Target: Tol-pal system-associated acyl-CoA thioesterase from Pseudomonadota.

Target sequence: MSGAEARSQAFAIELRVYYEDTDAAGVVYYANYLRFMERARNEWLRARVGGPHELASKAHVLFAVRSVDVRFQAPARLDDVLRVTADPISIRGASLAFRQGCWRGTECVCAGEVGVVCVDARTFAPRRLPRELMQVLAEASAP

Starting nanobody, numbered sequentially along the chain: EVQLVESGGGLVQAGGSLRLSCVASGIGANVDDMAWYRQPPGNERDWVATILTIQTFYADSVKGRFTVSRDNAKNTLYLQMNSLEPEDTATYYCWDIHDEIWGQGTLVTVSS

The predicted pose of the binder on its target:
């Protein structure tokens, strides 16, 4: 397997950097990488259990960020196209952790881990993750 | 295995204050993502508060009166309870969100 094929197997979205994403120097403002990662996580969830509105209104859950541990390794600039990955690495109880990265071609711009907790959309009490999500890592590790 | 031990409960008059502690121990134990619950006599456990690494949430019935905090160096979670009312009488439990582990509970009795 080539590195490109291995990376293409990870869930990802593509997005283009626009002016709204950059600071006065024309580079992505660092906090916007977290917004890019959030979009990737939301699309990962949409593919499996539903988008944010559907989860809140029908399943009565939200995902709250509990932790962010990210390193910024290179600047991204206006018109760059970034591949933003979301790879679940821990799913237990009410918690879900992702390994995420932002890539320009083969270059890693930003990478790290983001932890989220499932909470009740009305009360914010912790809620157990939907069963579909609880099975994701078990399926990935099966022979 | 993570173990949780609550302490600091007792008898207090209405309007008083108490500070509960929950100590986490065992391999991998931490107090990063925790919740407090309470079980009034003869009733189900009710959610009180949640503390995550970067966010804290409170049940409406305790907002402004209760404060959750932690001391990571001591692996200890705290619940500061002020302006206590008789309806706050309950056994209070801490709960580990990730491992879904409960403590043994500590009884708080608020007399009128």
């Amino acid at each position: 397997m080539s590195g490109a094929e291995a990376r293409s197997q990870a869930f990802a979205i593509e997005l283009r950097v626009y002016y709204e994403d950059t600071d006065a120097a024309g580079v992505v403002y660092y906090a916007n990488y977290l917004r890019f990662m959030e979009r990737a996580r939301n699309e990962w969830l949409r593919a499996r259990v539903g988008g944010p509105h559907e989860l809140a209104s029908k399943a009565h859950v939200l995902f709250a960020v509990r932790s962010v541990d990210v390193r910024f390794q290179a600047p991204a600039r206006l018109d760059d196209v970034l591949r933003v990955t979301a790879d679940p690495i821990s799913i237990r109880g009410a918690s879900l952790a992702f390994r995420q990265g932002c890539w320009r071609g083969t270059e890693c711009v930003c990478a790290g881990e983001v932890g989220v907790v499932c909470v009740d959309a009305r009360t914010f009490a912790p809620r157990r993750l939907p069963r579909e999500l609880m099975q994701v890592l078990a399926e990935a590790s099966a022979p | 295995e993570v173990q949780l031990v609550e302490s600091g409960g007792g008898l207090v008059q209405a309007g008083g204050s108490l500070r509960l502690s929950c100590v986490a121990s065992g391999i991998g134990a931490n107090v990063d993502d925790m919740a407090w619950y309470r079980q009034p006599p003869g009733n189900e456990r009710d959610w009180v508060a949640t503390i995550l690494t970067i966010q804290t949430f409170y049940a409406d019935s305790v907002k402004g009166r209760f404060t959750v905090s932690r001391d990571n160096a001591k692996n200890t979670l705290y619940l500061q309870m002020n302006s206590l009312e008789p309806e706050d009488t309950a056994t209070y439990y801490c709960w580990d969100i990730h491992d879904e582990i409960w403590g043994q509970g500590t009884l708080v009795t608020v007399s009128s």

All structures and outcomes below were computed predictions, and none was checked by experiment.

Round 1 introduced L52V, F57W and D99W into the nanobody, and computed binding rose sharply. In CDR2, the smaller V52 kept the leucine's contacts with target R66 and V117, while W57 offered a larger ring to target F124. In CDR3, W99 packed against target R92 in place of a salt bridge. Binder D32 and T53 also gained contacts with target R66, and binder T50 a hydrogen bond to the target's F124 backbone. No single replacement could be credited, and all three entered the baseline, the best design so far.

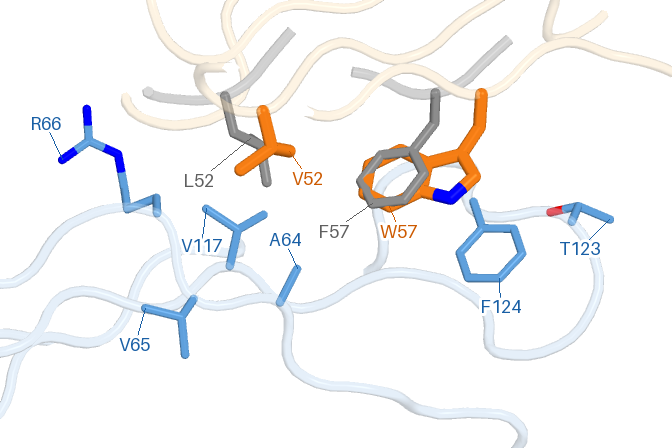
L52V and F57W near target R66, V117 and F124, with old side chains in gray, new ones in orange and target residues in blue. Throughout, dashed lines are the polar contacts of just the one model drawn; the discussion ignores those that don't recur across predictions.

Round 2 tried T50P and E100I, which were predicted to be strongly deleterious. The variant could not be placed reliably on the target, so only the old contacts offered clues. Proline lacks the hydroxyl with which T50 probably bonded to target F124, and isoleucine cannot reproduce E100's salt bridge to target R128. The baseline stood.

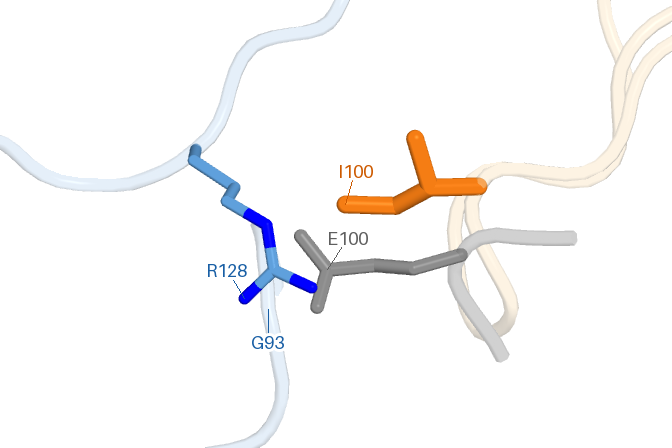
E100I beside target G93 and R128.

Round 3 combined D33S, T50A and W57M, and computed binding fell steeply, leaving no dependable model of the complex. The replacements removed a salt bridge to target R66, a hydroxyl near the target's F124 backbone and an aromatic ring against that same residue. Any of these losses may have mattered, and the set was dropped.

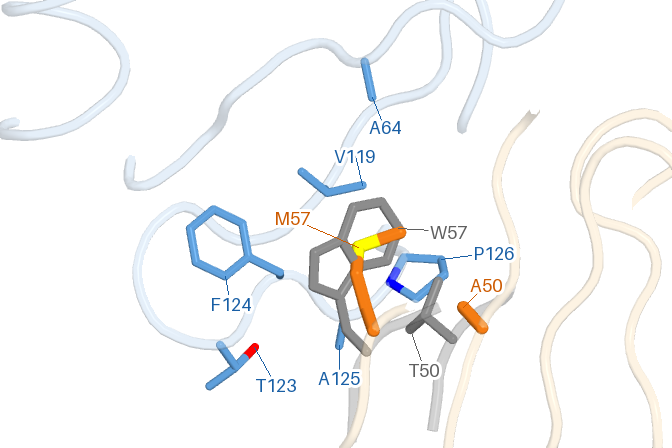
T50A and W57M near target F124, A125 and P126.

In round 4, the variant carrying D32F, T53I and W57L was predicted to bind much more weakly and was set aside. Its position on the target was uncertain. Phenylalanine could not have kept D32's salt bridge to target R66, which binder T53 had also touched, and leucine may have covered target F124 less well than tryptophan.

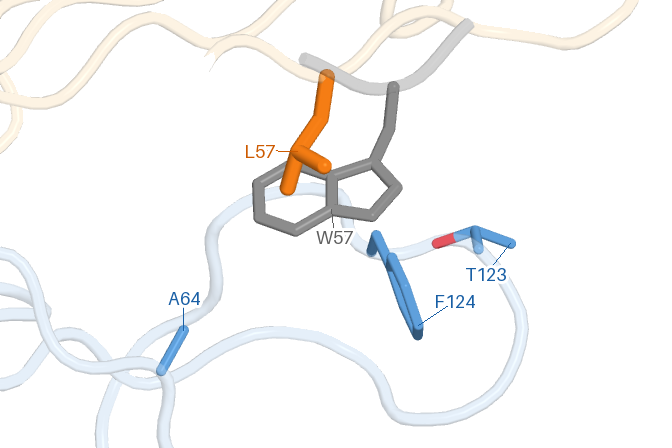
W57L near target A64, T123 and F124.

Round 5 paired W57F with H98E and was predicted to weaken binding greatly. No trustworthy binding geometry emerged, and the baseline was retained. H98 had hydrogen-bonded to target S95 and lain against target R92. Since F57 had packed on target F124 in the starting design, suspicion fell more on the glutamate, although the two were not separated.

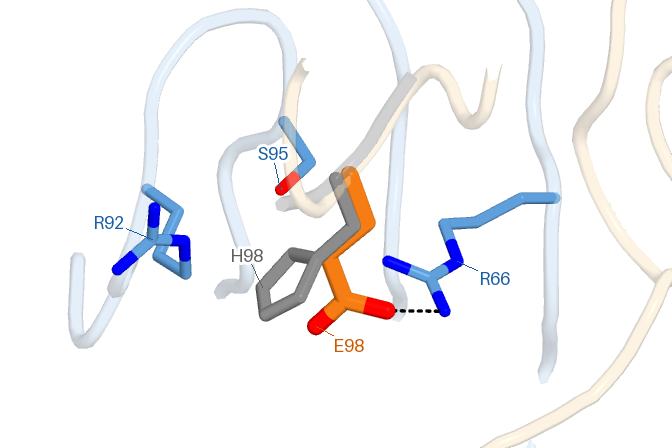
H98E among target R66, R92 and S95.

Round 6 made D32E, A35K and W57F. Computed binding went far down, with no reliable placement, and none was kept. E32 preserved the negative charge that had paired with target R66, and F57 restored the starting residue. The most drastic chemical change was at 35, where a long, charged lysine may have fitted poorly in alanine's place against target P126.

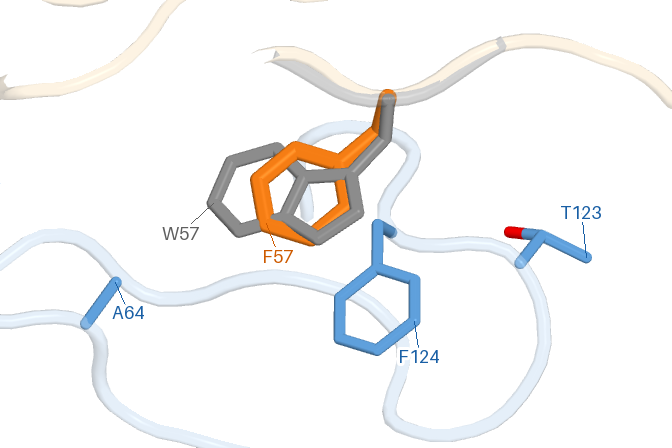
W57F, overlaid on the baseline pose, near target A64, T123 and F124.

Round 7's replacements, D33W and V52F, were predicted to be highly deleterious and were discarded. Both old side chains had touched target R66, with D33 forming a salt bridge and V52 also reaching target V117. Two bulky rings might have crowded this spot, but the modelled complex was too uncertain to show it.

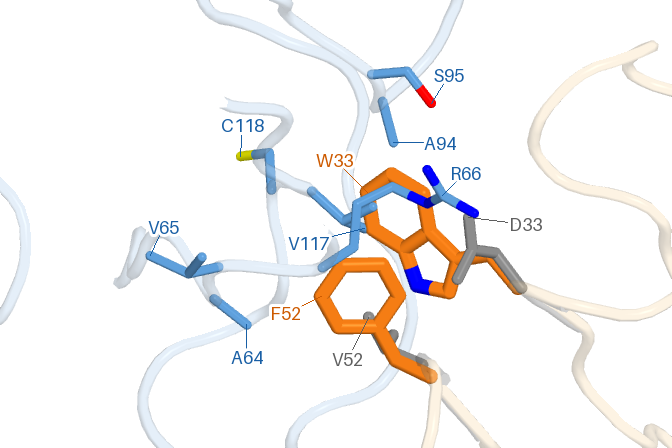
D33W and V52F, overlaid on the baseline pose, around target R66 and V117.

With A35F, T53I and E100D in round 8, computed binding went down. F35 still lay on target P126, and I53 extended its packing to target V65 and S67, adding a backbone hydrogen bond with V65. The shorter D100 kept the salt bridge to target R128 but no longer touched G93. Binder D32 also lost its salt bridge to target R66, and binder T50 its packing on target P126. These losses may have outweighed the added contacts, and the baseline stayed unchanged.

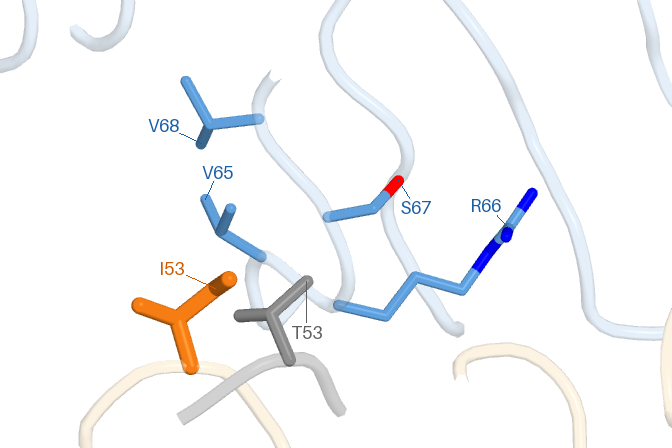
T53I near target V65, R66 and S67, with the old binder overlaid on the new pose.

Round 9 brought D32S and D33S into CDR1, and the variant was predicted to bind more tightly. Both salt bridges to target R66 disappeared, and S32 only grazed it. However, S33 hydrogen-bonded to that arginine and packed against it and target V117. Binder N30 gained a hydrogen bond to R66 too, and binder V52 reached target A64. Small polar side chains may have satisfied the arginine while suiting its nonpolar neighbors better than aspartates did. Both serines joined the baseline.

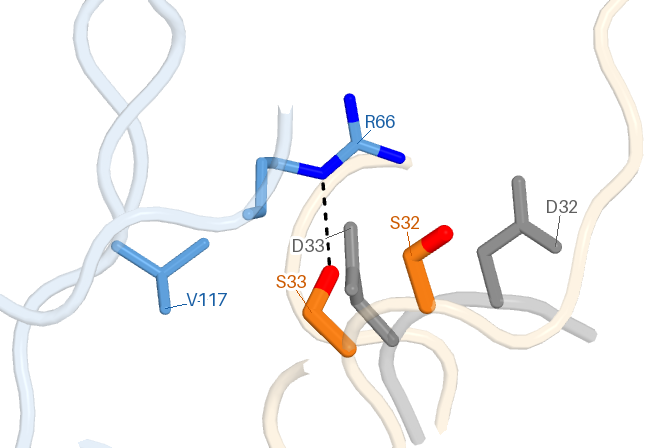
D32S and D33S near target R66 and V117.

Round 10 tested T50K with W95G, and a large drop in computed binding followed. The nanobody found no convincing position, so the pair was abandoned. Glycine removed the ring that had rested on target P126, while lysine put a long, charged chain where threonine had bonded to the target's F124 backbone. Either could have disrupted the fit to this largely nonpolar loop.

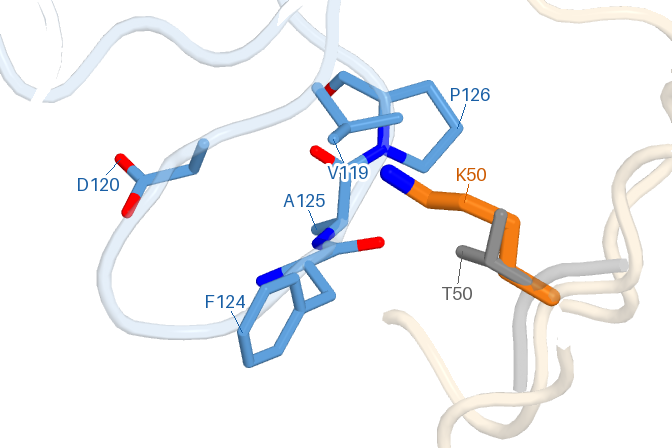
T50K, overlaid on the baseline pose, near target V119, F124 and P126.

In round 11, V52A and T53P were predicted to weaken binding severely, and neither was adopted. Without a reliable complex, the explanation remained tentative. Alanine may have been too short to match valine's packing on target A64, R66 and V117, and proline may have distorted CDR2 where T53 had met R66.

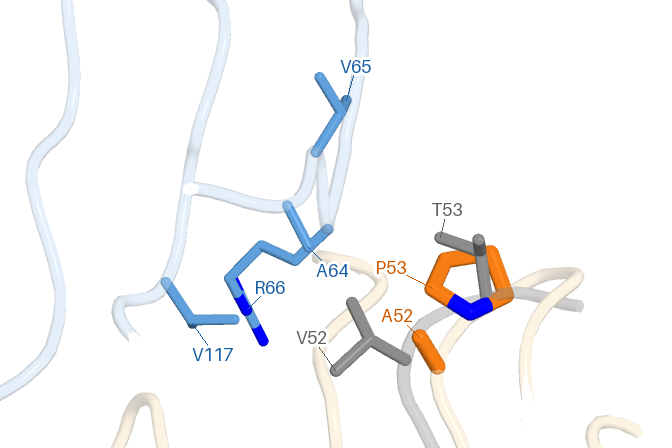
V52A and T53P, overlaid on the baseline pose, near target A64, R66 and V117.

Round 12 joined T50W to I97V and was predicted to be deleterious. W50 kept a hydrogen bond to the target's F124 backbone and added packing on target V117, V119, A125 and P126, so a large ring could be accommodated. However, the shorter V97 lost target P126, and binder N30 and S33 lost their hydrogen bonds to target R66. The new packing apparently did not compensate, and the baseline held.

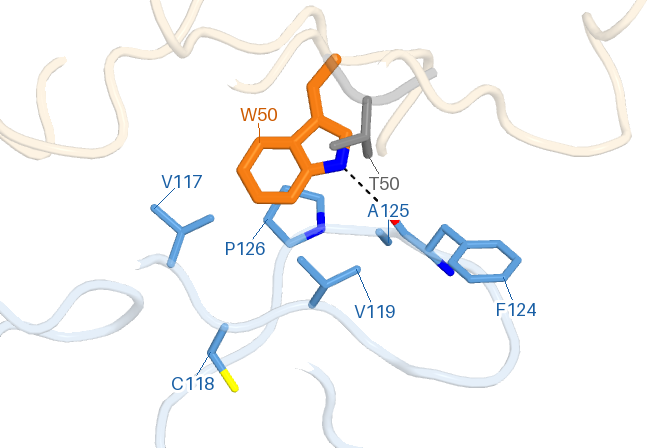
T50W among target V117, V119, F124 and P126.

Round 13 made V31T, T53R and T56I, which together were predicted to be neutral. Binder positions 31 and 56 had no consistent target contact before or after. R53 kept touching target R66 and added packing on target V65 and a hydrogen bond to its backbone. The contacts did not explain why this brought no gain, and the replacements were not carried forward.

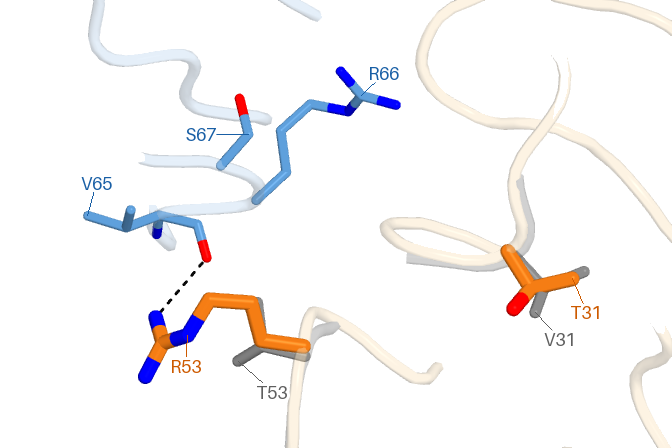
T53R and V31T, shown with target V65, R66 and S67.

After I97V, H98R and W99M in round 14, computed binding dropped markedly. V97 retained both target V117 and P126 this time. R98 lost the hydrogen bond to target S95 and placed a positive charge near target R66, whose hydrogen bonds with binder N30 and S33 vanished. M99 only brushed target R92. Charge repulsion and reduced packing were both plausible causes, and the variant was dropped.

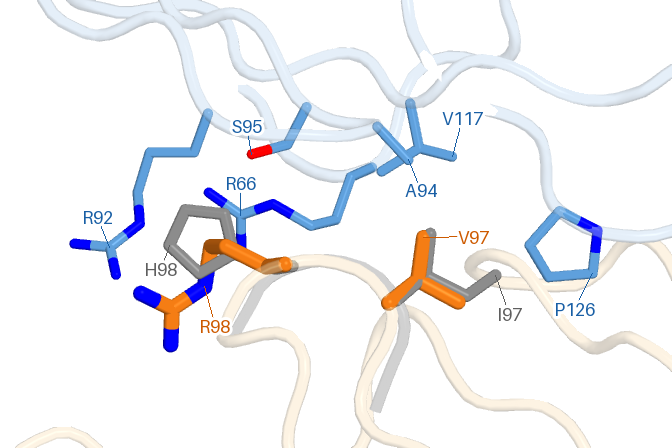
H98R and I97V near target R66, S95, V117 and P126.

Round 15 used T50R and W99S, giving a variant predicted to bind far more weakly. It had no well-defined placement and was not retained. Arginine may have been ill suited to the nonpolar surroundings of target F124, and serine was probably too small to replace tryptophan against target R92.

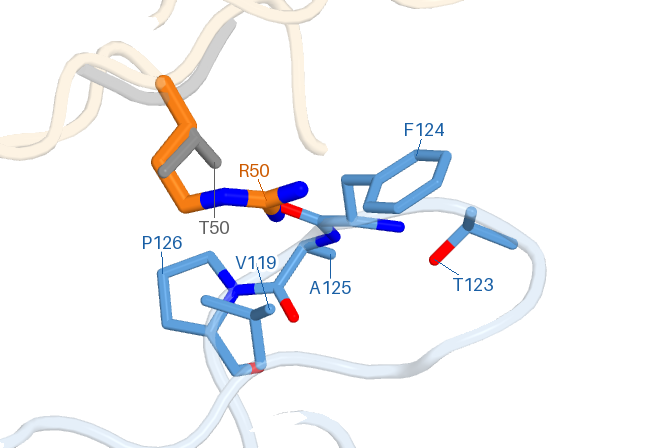
T50R, overlaid on the baseline pose, near target V119, F124 and P126.

The best design overall was the baseline from round 9: EVQLVESGGGLVQAGGSLRLSCVASGIGANVSSMAWYRQPPGNERDWVATIVTIQTWYADSVKGRFTVSRDNAKNTLYLQMNSLEPEDTATYYCWDIHWEIWGQGTLVTVSS

It carried D32S, D33S, L52V, F57W and D99W and was predicted to bind far more tightly than the starting nanobody. Confidence in its modelled interface was moderate.

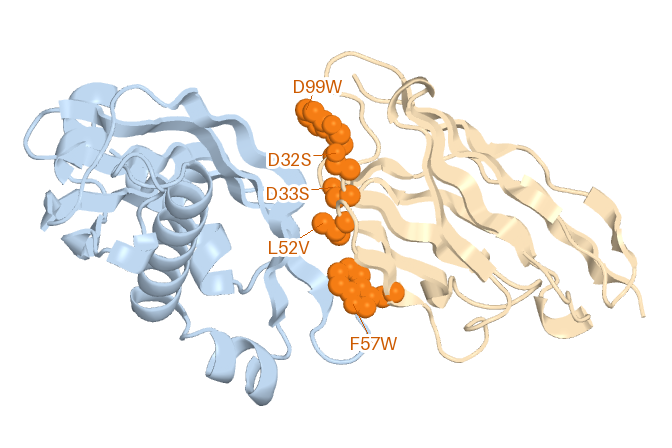
The final complex, with the target in pale blue, the binder in pale orange and side chains that differ from the start as orange spheres.

The predictions favored a binder that engaged three parts of this target, although replacements always came in groups, so preferences at single positions remained inferences. Around target R66 and V117, they favored small, uncharged polar residues at binder 32 and 33, hydrogen bonding from N30, and a compact hydrophobic residue at 52. Along the target's T123–P126 loop, they favored aromatic packing from binder W47, W57 and W95, aliphatic packing from A35 and I97, and an uncharged hydrogen-bonding threonine at 50. In CDR3, they favored H98 bonded to target S95, W99 against target R92, and E100 reaching both target G93 and R128.

The predictions argued against combinations that put positive charge at binder 35, 50 or 98, proline at 50 or 53, or bulky rings beside target R66, or that removed the tryptophans at binder 57, 95 or 99. Extra contacts from binder 50 or 53 brought no computed benefit in the combinations tried.